Researcher: The target is the bacterial citrate lyase acyl carrier protein: MEIQKSAIAGTLESSDAQVTVGPGTDGIELAVESSVMNQYGRAIRRTVLATLERLGVTAARVQVVDKGALDCTIKARVECAVFRSAGASAKDVPWGGVVR

The starting design is a 94-residue minibinder: GSHIYGGILDVTKFDEDNKEEVKKVIRDFLKKNVPKVDIDKVIEITIDSLIELKKRKPKKKKVSIKKIIADGLYIYSEEIGNSYYVDYLFNLIQ

Predicted structure:
């Protein structure tokens, strides 16, 4: 999936994470800030990188500001930000006829 | 109630005594806003996530019901291997 523009998903509220995804040249540039960095920083990085790999993102600049989000929350925010940044929106996703 | 007010849930007060009320709020939201999902499965996933969040003892105790439901629907979509619900739910995520 090709990143075409910068996009954001999530908030800076408690138990959420704000993820910003923008175009990159080669590979993933990932910056993580977290209120629980010592305890969960490695898991956050692993979750973000695994999600980008699953989505086929090979070049991007990614910033994560985590306020204690669960891994599932971080996955959701990364995926949402990627879809928005690649121009794939819910408006353009077809209902039915595709695996759900 | 004191544990659910204006679409905001106090995670630390979530327990077996109010679990069915929380499930009802989730069910009503899914019926109104999210077509063609296995509602009982989404409720189960969402409740499991809420239990996990409570175990973390978050310093700021209050969370949006919409945020919790959106995360539950994301897990549901991942389990069935269909990203369609993820796109639908991104309209609920700021």
């Amino acid at each position: 999936m090709e990143i075409q523009k910068s996009a954001i998903a999530g908030t800076l509220e408690s138990s959420d994470a704000q993820v910003t995804v923008g175009p990159g040249t080669d590979g993933i540039e990932l910056a993580v800030e977290s209120s629980v960095m010592n305890q969960y920083g490695r898991a956050i990085r692993r979750t973000v990188l695994a999600t980008l790999e699953r989505l086929g993102v090979t070049a991007a600049r990614v910033q994560v500001v985590d306020k204690g989000a669960l891994d599932c929350t971080i996955k959701a925010r990364v995926e949402c930000a990627v879809f928005r940044s690649a121009g794939a929106s819910a408006k353009d996703v077809p209902w039915g006829g595709v695996v759900r | 109630g004191s544990h659910i007010y204006g679409g905001i849930l106090d995670v630390t007060k979530f327990d077996e005594d109010n679990k069915e009320e929380v499930k009802k709020v989730i069910r009503d939201f899914l019926k109104k806003n999210v077509p063609k999902v296995d509602i009982d499965k989404v409720i189960e996933i969402t409740i499991d996530s809420l239990i996990e969040l409570k175990k973390r003892k978050p310093k700021k105790k209050k969370v949006s019901i919409k945020k919790i439901i959106a995360d539950g629907l994301y897990i549901y979509s991942e389990e069935i291997g269909n990203s369609y619900y993820v796109d639908y739910l991104f309209n609920l995520i700021q």

Where do they meet?

Modeller: Every structure and binding outcome here is a computed prediction, not a measurement. Binder helix 2 lies against target S15, Y40 and L70, while helices 3 and 4 cover the target's helical stretch from C72 to R84.

Researcher: Binder R56, in helix 2, touches target Y40 and L70 and hydrogen-bonds to the A69 backbone. Is R56→M expected to increase affinity?

Modeller: No, a large decrease is expected, with no reliable binding pose. Methionine's side chain cannot donate that hydrogen bond, which may explain the loss.

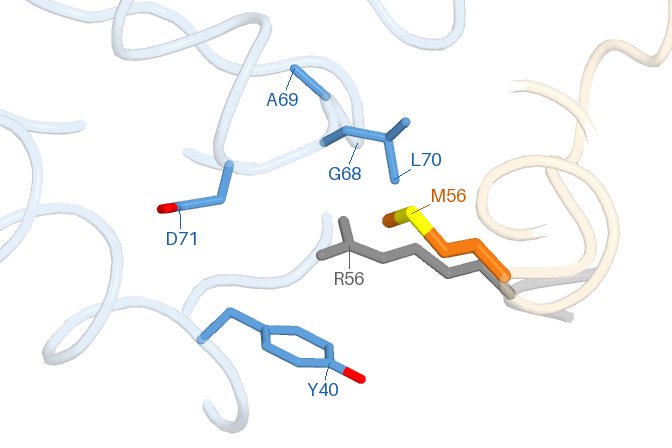
R56→M near target Y40, A69 and L70, with the old side chain gray, the new one orange and target residues blue. Each close-up shows one of several predicted models, with close polar atoms joined by dashes; the description keeps to bonds found in a majority of the models.

Researcher: In helix 3, binder K67 hydrogen-bonds to target T73 and the S15 backbone. Does K67→L make the association less stable?

Modeller: No, predicted stability is about the same, so the baseline keeps lysine. Leucine rests against target S15 and D16, perhaps offsetting the lost bonds, though contacts also shift elsewhere.

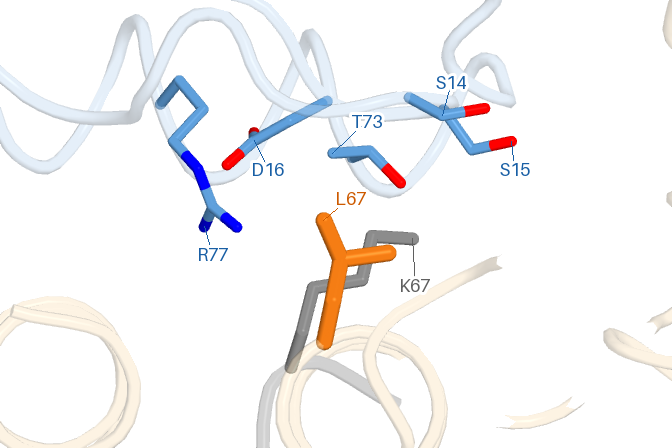
K67→L beside target S15, D16 and T73.

Researcher: Binder I75, also in helix 3, sits against target C72. What does I75→Y do to binding?

Modeller: It greatly weakens predicted binding, leaving the binder's placement uncertain. The ring is probably too bulky here.

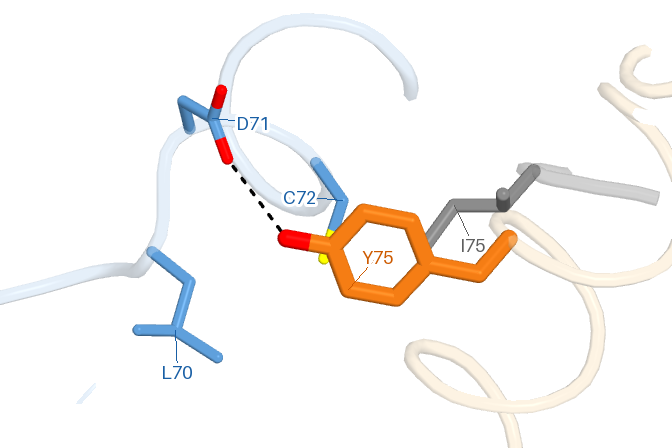
I75→Y near target L70, D71 and C72.

Researcher: A turn earlier, binder D71 hydrogen-bonds to target T73 and forms a salt bridge with R77. Would D71→H strengthen the grip?

Modeller: No, the modelled grip is far weaker, and no convincing complex forms. Histidine lacks the negative charge that presumably suits target R77.

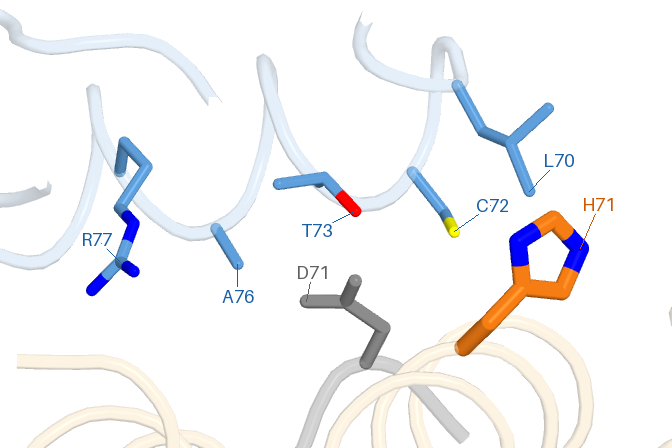
Binder D71→H beside target T73 and R77.

Researcher: Binder Y74, in helix 3, lies against target K75, A76 and E79, hydrogen-bonding to R54 and E79. Is Y74→L expected to raise affinity?

Modeller: No, a steep drop is expected, without a dependable pose. Losing both the ring and its hydroxyl likely costs packing and hydrogen bonds together.

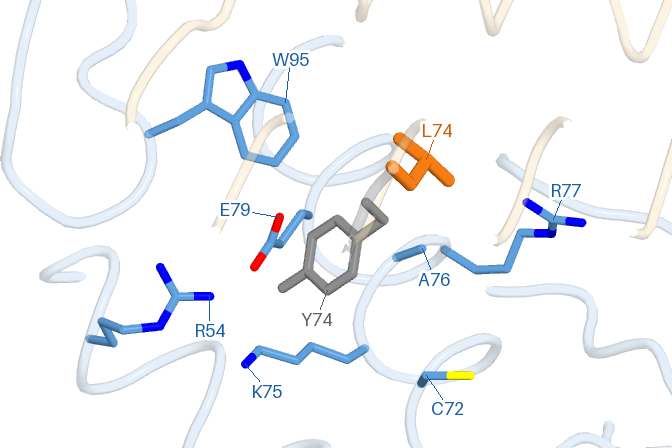
Y74→L among target R54, K75, A76 and E79.

Researcher: In helix 4, binder F90 contacts target E79, C80 and F83, and its backbone bonds to R84. Does F90→K destabilize the association?

Modeller: Yes, it is predicted to become far less stable, with no trustworthy arrangement. A charged side chain probably suits the nonpolar surface of target C80 and F83 poorly.

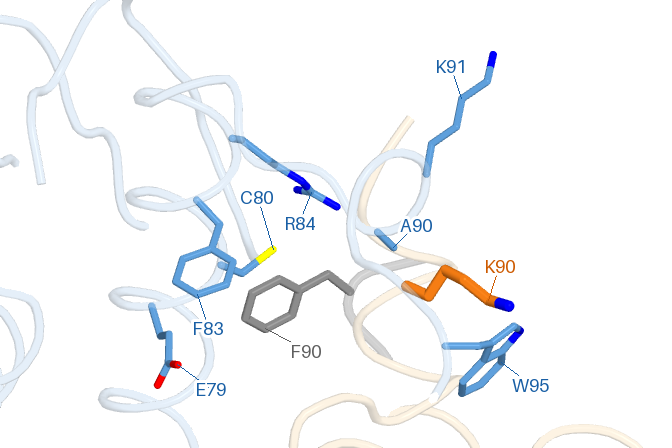
F90→K laid onto the earlier design's pose, near target C80, F83 and R84.

Researcher: Back at binder R56, which touches target Y40, A69 and L70, what does R56→L do?

Modeller: It sharply weakens computed binding, and the pose is unresolved. As with methionine, nonpolar bulk seems a poor substitute for arginine's polar tip.

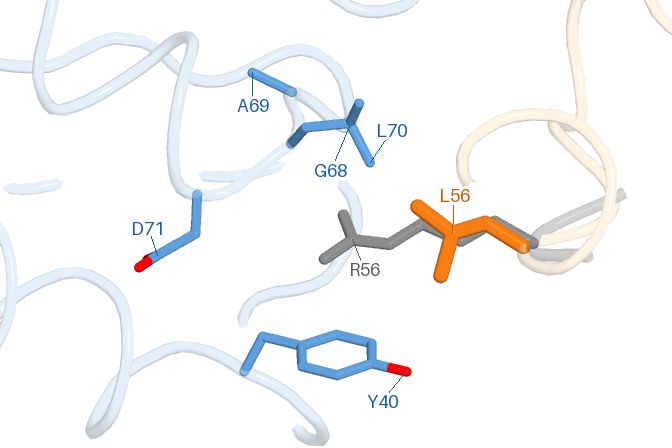
R56→L near target Y40, A69 and L70.

Researcher: Would D71→L, giving up the binder's polar links to target T73 and R77, tighten the grip?

Modeller: No, the predicted grip loosens greatly, with no credible docking. Leucine can supply neither link, which is the likely cause.

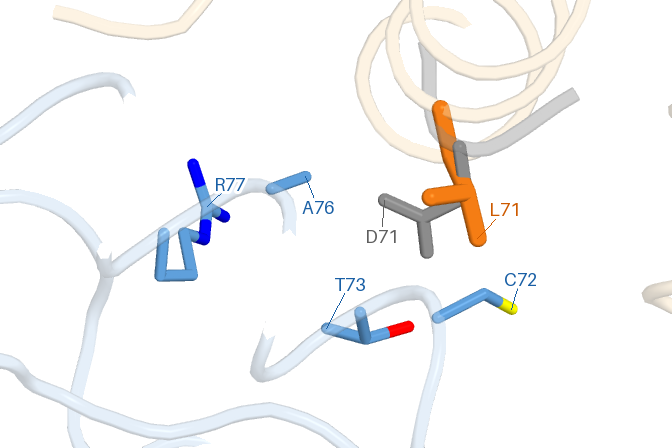
Binder D71→L near target T73, A76 and R77.

Researcher: Binder D87, in helix 4, touches target A90. Is D87→K expected to increase affinity?

Modeller: Yes, an increase is expected, and K87 joins the baseline. The lysine only grazes target A90, but binder F90 gains contact with target A90 and V93, and binder I93 with target A76. The benefit may therefore be indirect.

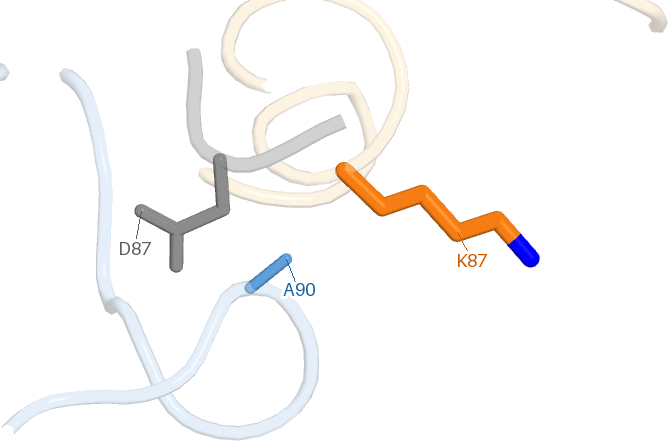
D87→K near target A90, with the old binder laid onto the new pose.

Researcher: On this baseline, binder R56 still meets target Y40, A69 and L70. Does R56→L make the association less stable here?

Modeller: Yes, modelled stability falls. Leucine keeps contact with target L70 but loses Y40 and the A69 bond, suggesting that arginine's reach and hydrogen bonding matter.

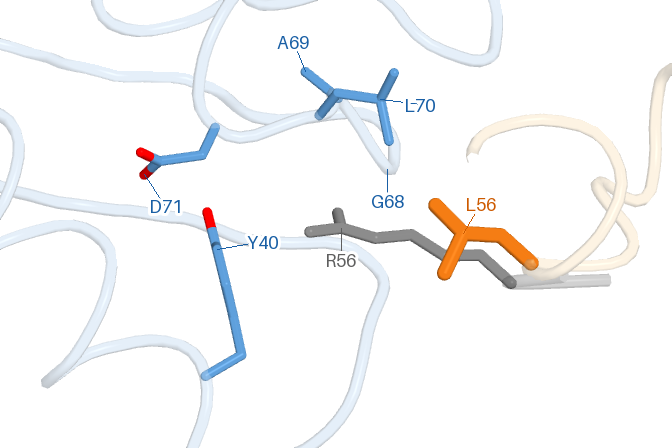
R56→L beside target Y40, A69 and L70.

Researcher: Binder S83, in the loop before helix 4, touches target P94. What does S83→T do to binding?

Modeller: It weakens predicted binding. Threonine lies against target W95 instead. Its branched side chain may fit the loop less well, but the contacts offer no clear explanation.

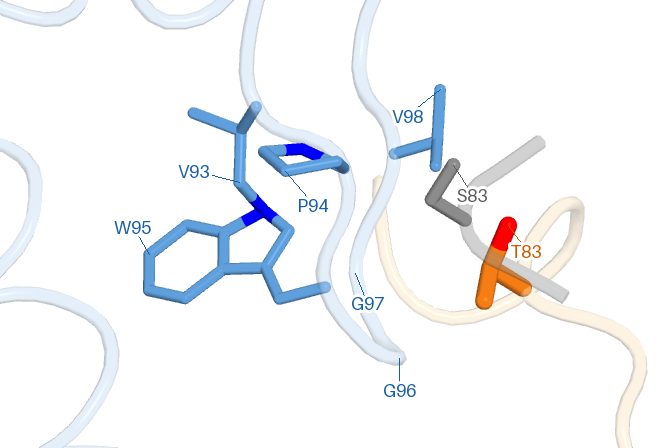
S83→T near target P94 and W95.

Researcher: Binder K67 bonds to target S15 and T73. Would K67→T strengthen the hold?

Modeller: No, a weaker hold is predicted. Threonine merely brushes target D16 and R77, and binder F90 loses contact with target W95. Since leucine is tolerated on the earlier baseline, threonine may be too short to either bond or pack well.

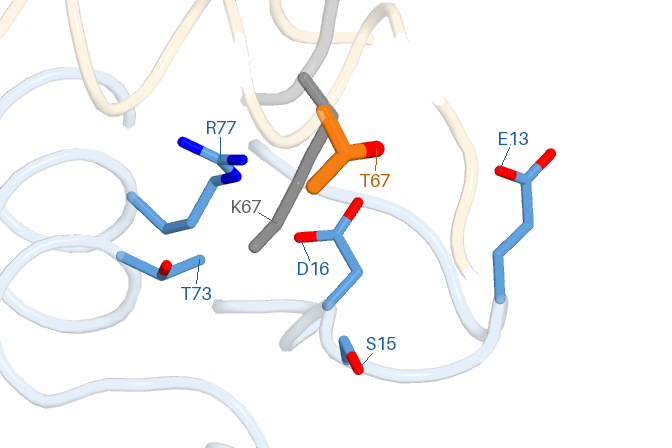
K67→T near target S15, D16, T73 and R77.

Researcher: Binder Y74 now touches target W95 as well as R54, K75, A76 and E79. Is Y74→T expected to improve affinity?

Modeller: No, a large decrease is expected, with no well-defined complex. Threonine has a hydroxyl, but probably cannot reach tyrosine's partners.

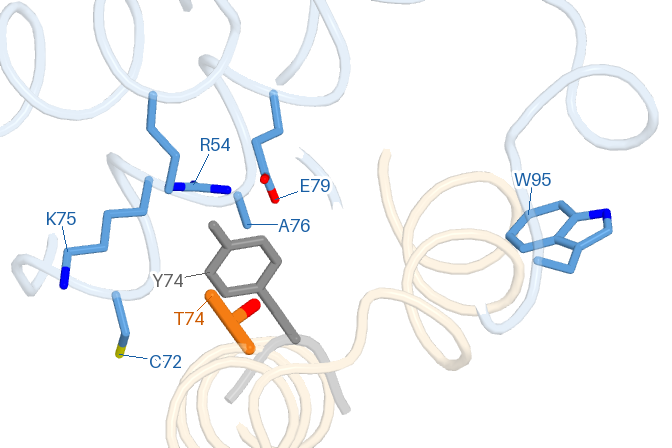
Y74→T among target R54, E79 and W95.

Researcher: Does Y74→H, putting a different ring among those same target residues, destabilize the association?

Modeller: Yes, computed stability falls steeply, and the placement is again unreliable. All three replacements suggest that this spot needs tyrosine's combination of size and a far-reaching hydroxyl.

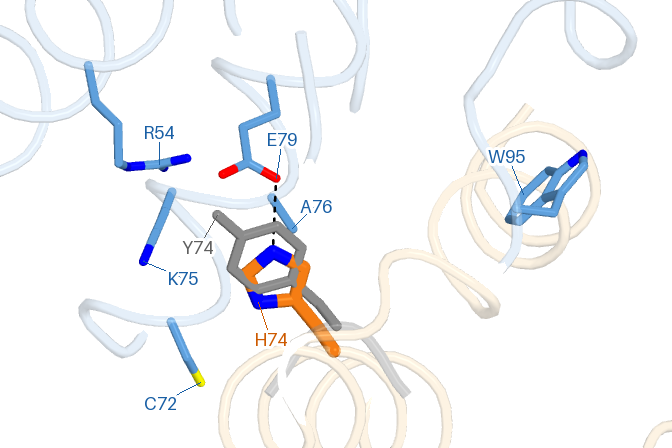
Y74→H among target R54, K75, A76 and E79.

Researcher: Binder E78, in helix 3, forms a salt bridge with target K75. What does E78→K do?

Modeller: It strengthens predicted binding, and K78 enters the baseline. Lysine pairs with target E79 and rests against V99, which apparently outweighs both the lost bridge and the nearby positive charge of target R54.

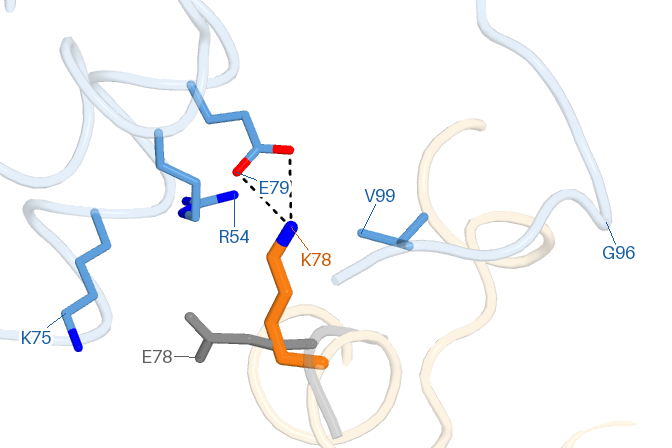
E78→K near target R54, K75, E79 and V99.

Researcher: Binder D71 still engages target T73 and R77. With K78 in place, would D71→L strengthen the grip?

Modeller: No, the modelled grip is far weaker, with no dependable pose. The gains elsewhere seem unable to make up for losing aspartate's bonds.

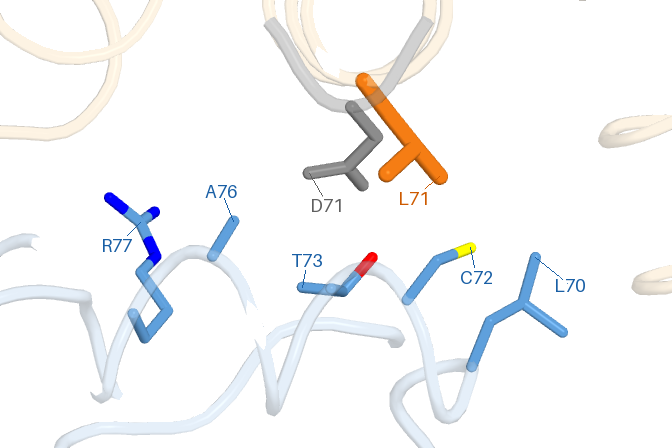
Binder D71→L beside target C72, T73 and R77.

Researcher: Binder K87 now lies against target W95. Is the reversal K87→D expected to increase affinity?

Modeller: No, a decrease is expected. Aspartate makes no lasting contact with the target, whereas lysine's longer chain plausibly gives the tryptophan ring a surface to lean on.

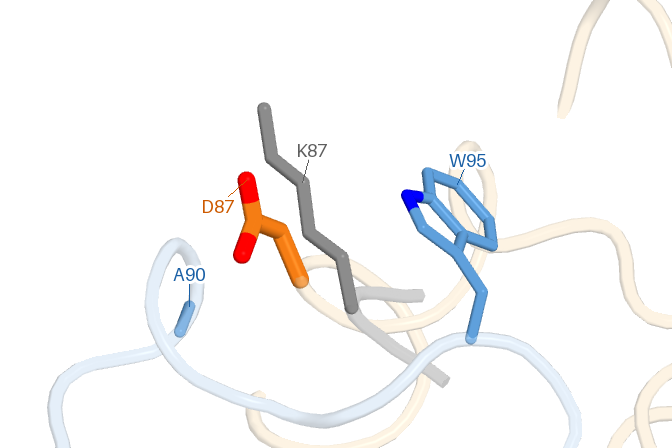
K87→D near target A90 and W95.

Researcher: Binder loop residue Y84 only skims target W95 and G96. Does Y84→K make the association less stable?

Modeller: No, predicted stability is about the same, and this step leaves the baseline unchanged. Lysine just grazes target V93, so neither side chain appears to contribute much.

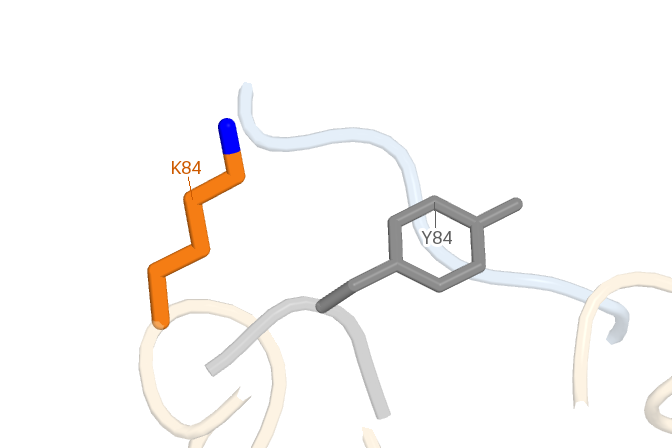
Y84→K with the old binder laid onto the new pose and no target residue close enough to draw.

Researcher: Binder V86, in helix 4, contacts target V93 and W95. What does V86→Y do to binding?

Modeller: It greatly strengthens predicted binding, and Y86 is kept. Tyrosine hydrogen-bonds to target E79 and nestles against E79, F83, W95 and V99. Elsewhere, binder N82 gains a bond to the target's G96 backbone, while binder K67 comes near the like-charged target R77. The ring probably fills space that valine leaves open, while its hydroxyl adds a polar anchor.

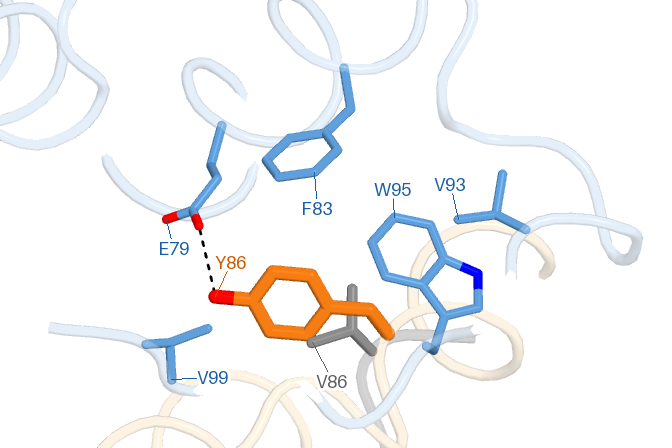
V86→Y among target E79, F83, V93, W95 and V99.

Researcher: Which design comes out best overall?

Modeller: The one carrying E78→K, V86→Y and D87→K, with a confidently modelled interface and far stronger predicted binding than the start: GSHIYGGILDVTKFDEDNKEEVKKVIRDFLKKNVPKVDIDKVIEITIDSLIELKKRKPKKKKVSIKKIIADGLYIYSKEIGNSYYYKYLFNLIQ

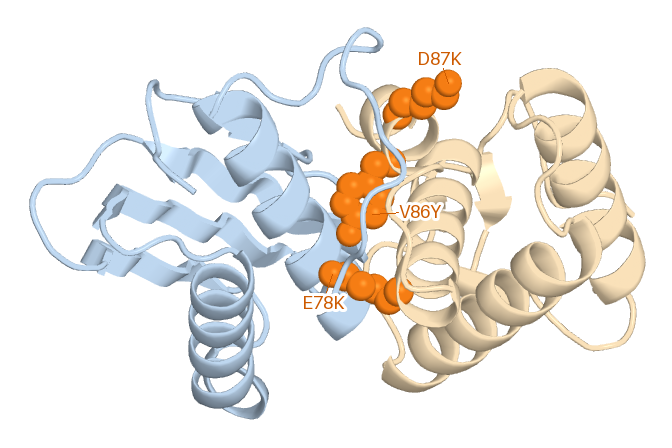
The final complex, with the target pale blue, the binder pale orange and the side chains that differ from the start as orange spheres.

Researcher: What does this target want from a binder?

Modeller: The predictions favor arginine at binder position 56 to reach the target's A69 backbone, aspartate at 71 for target T73 and R77, and tyrosine at 74 against target K75, A76 and E79. They also favor a compact nonpolar residue at 75 and phenylalanine at 90, over target C80 and F83.

Around target E79 and the tail bearing W95 and V99, they prefer lysines at binder 78 and 87 and especially tyrosine at 86. Binder 67 accepts lysine or leucine, and 84 tyrosine or lysine. They argue against nonpolar replacements at 56, losing the acid at 71, smaller residues at 74, a bulky ring at 75, lysine at 90, and threonine at 67 or 83.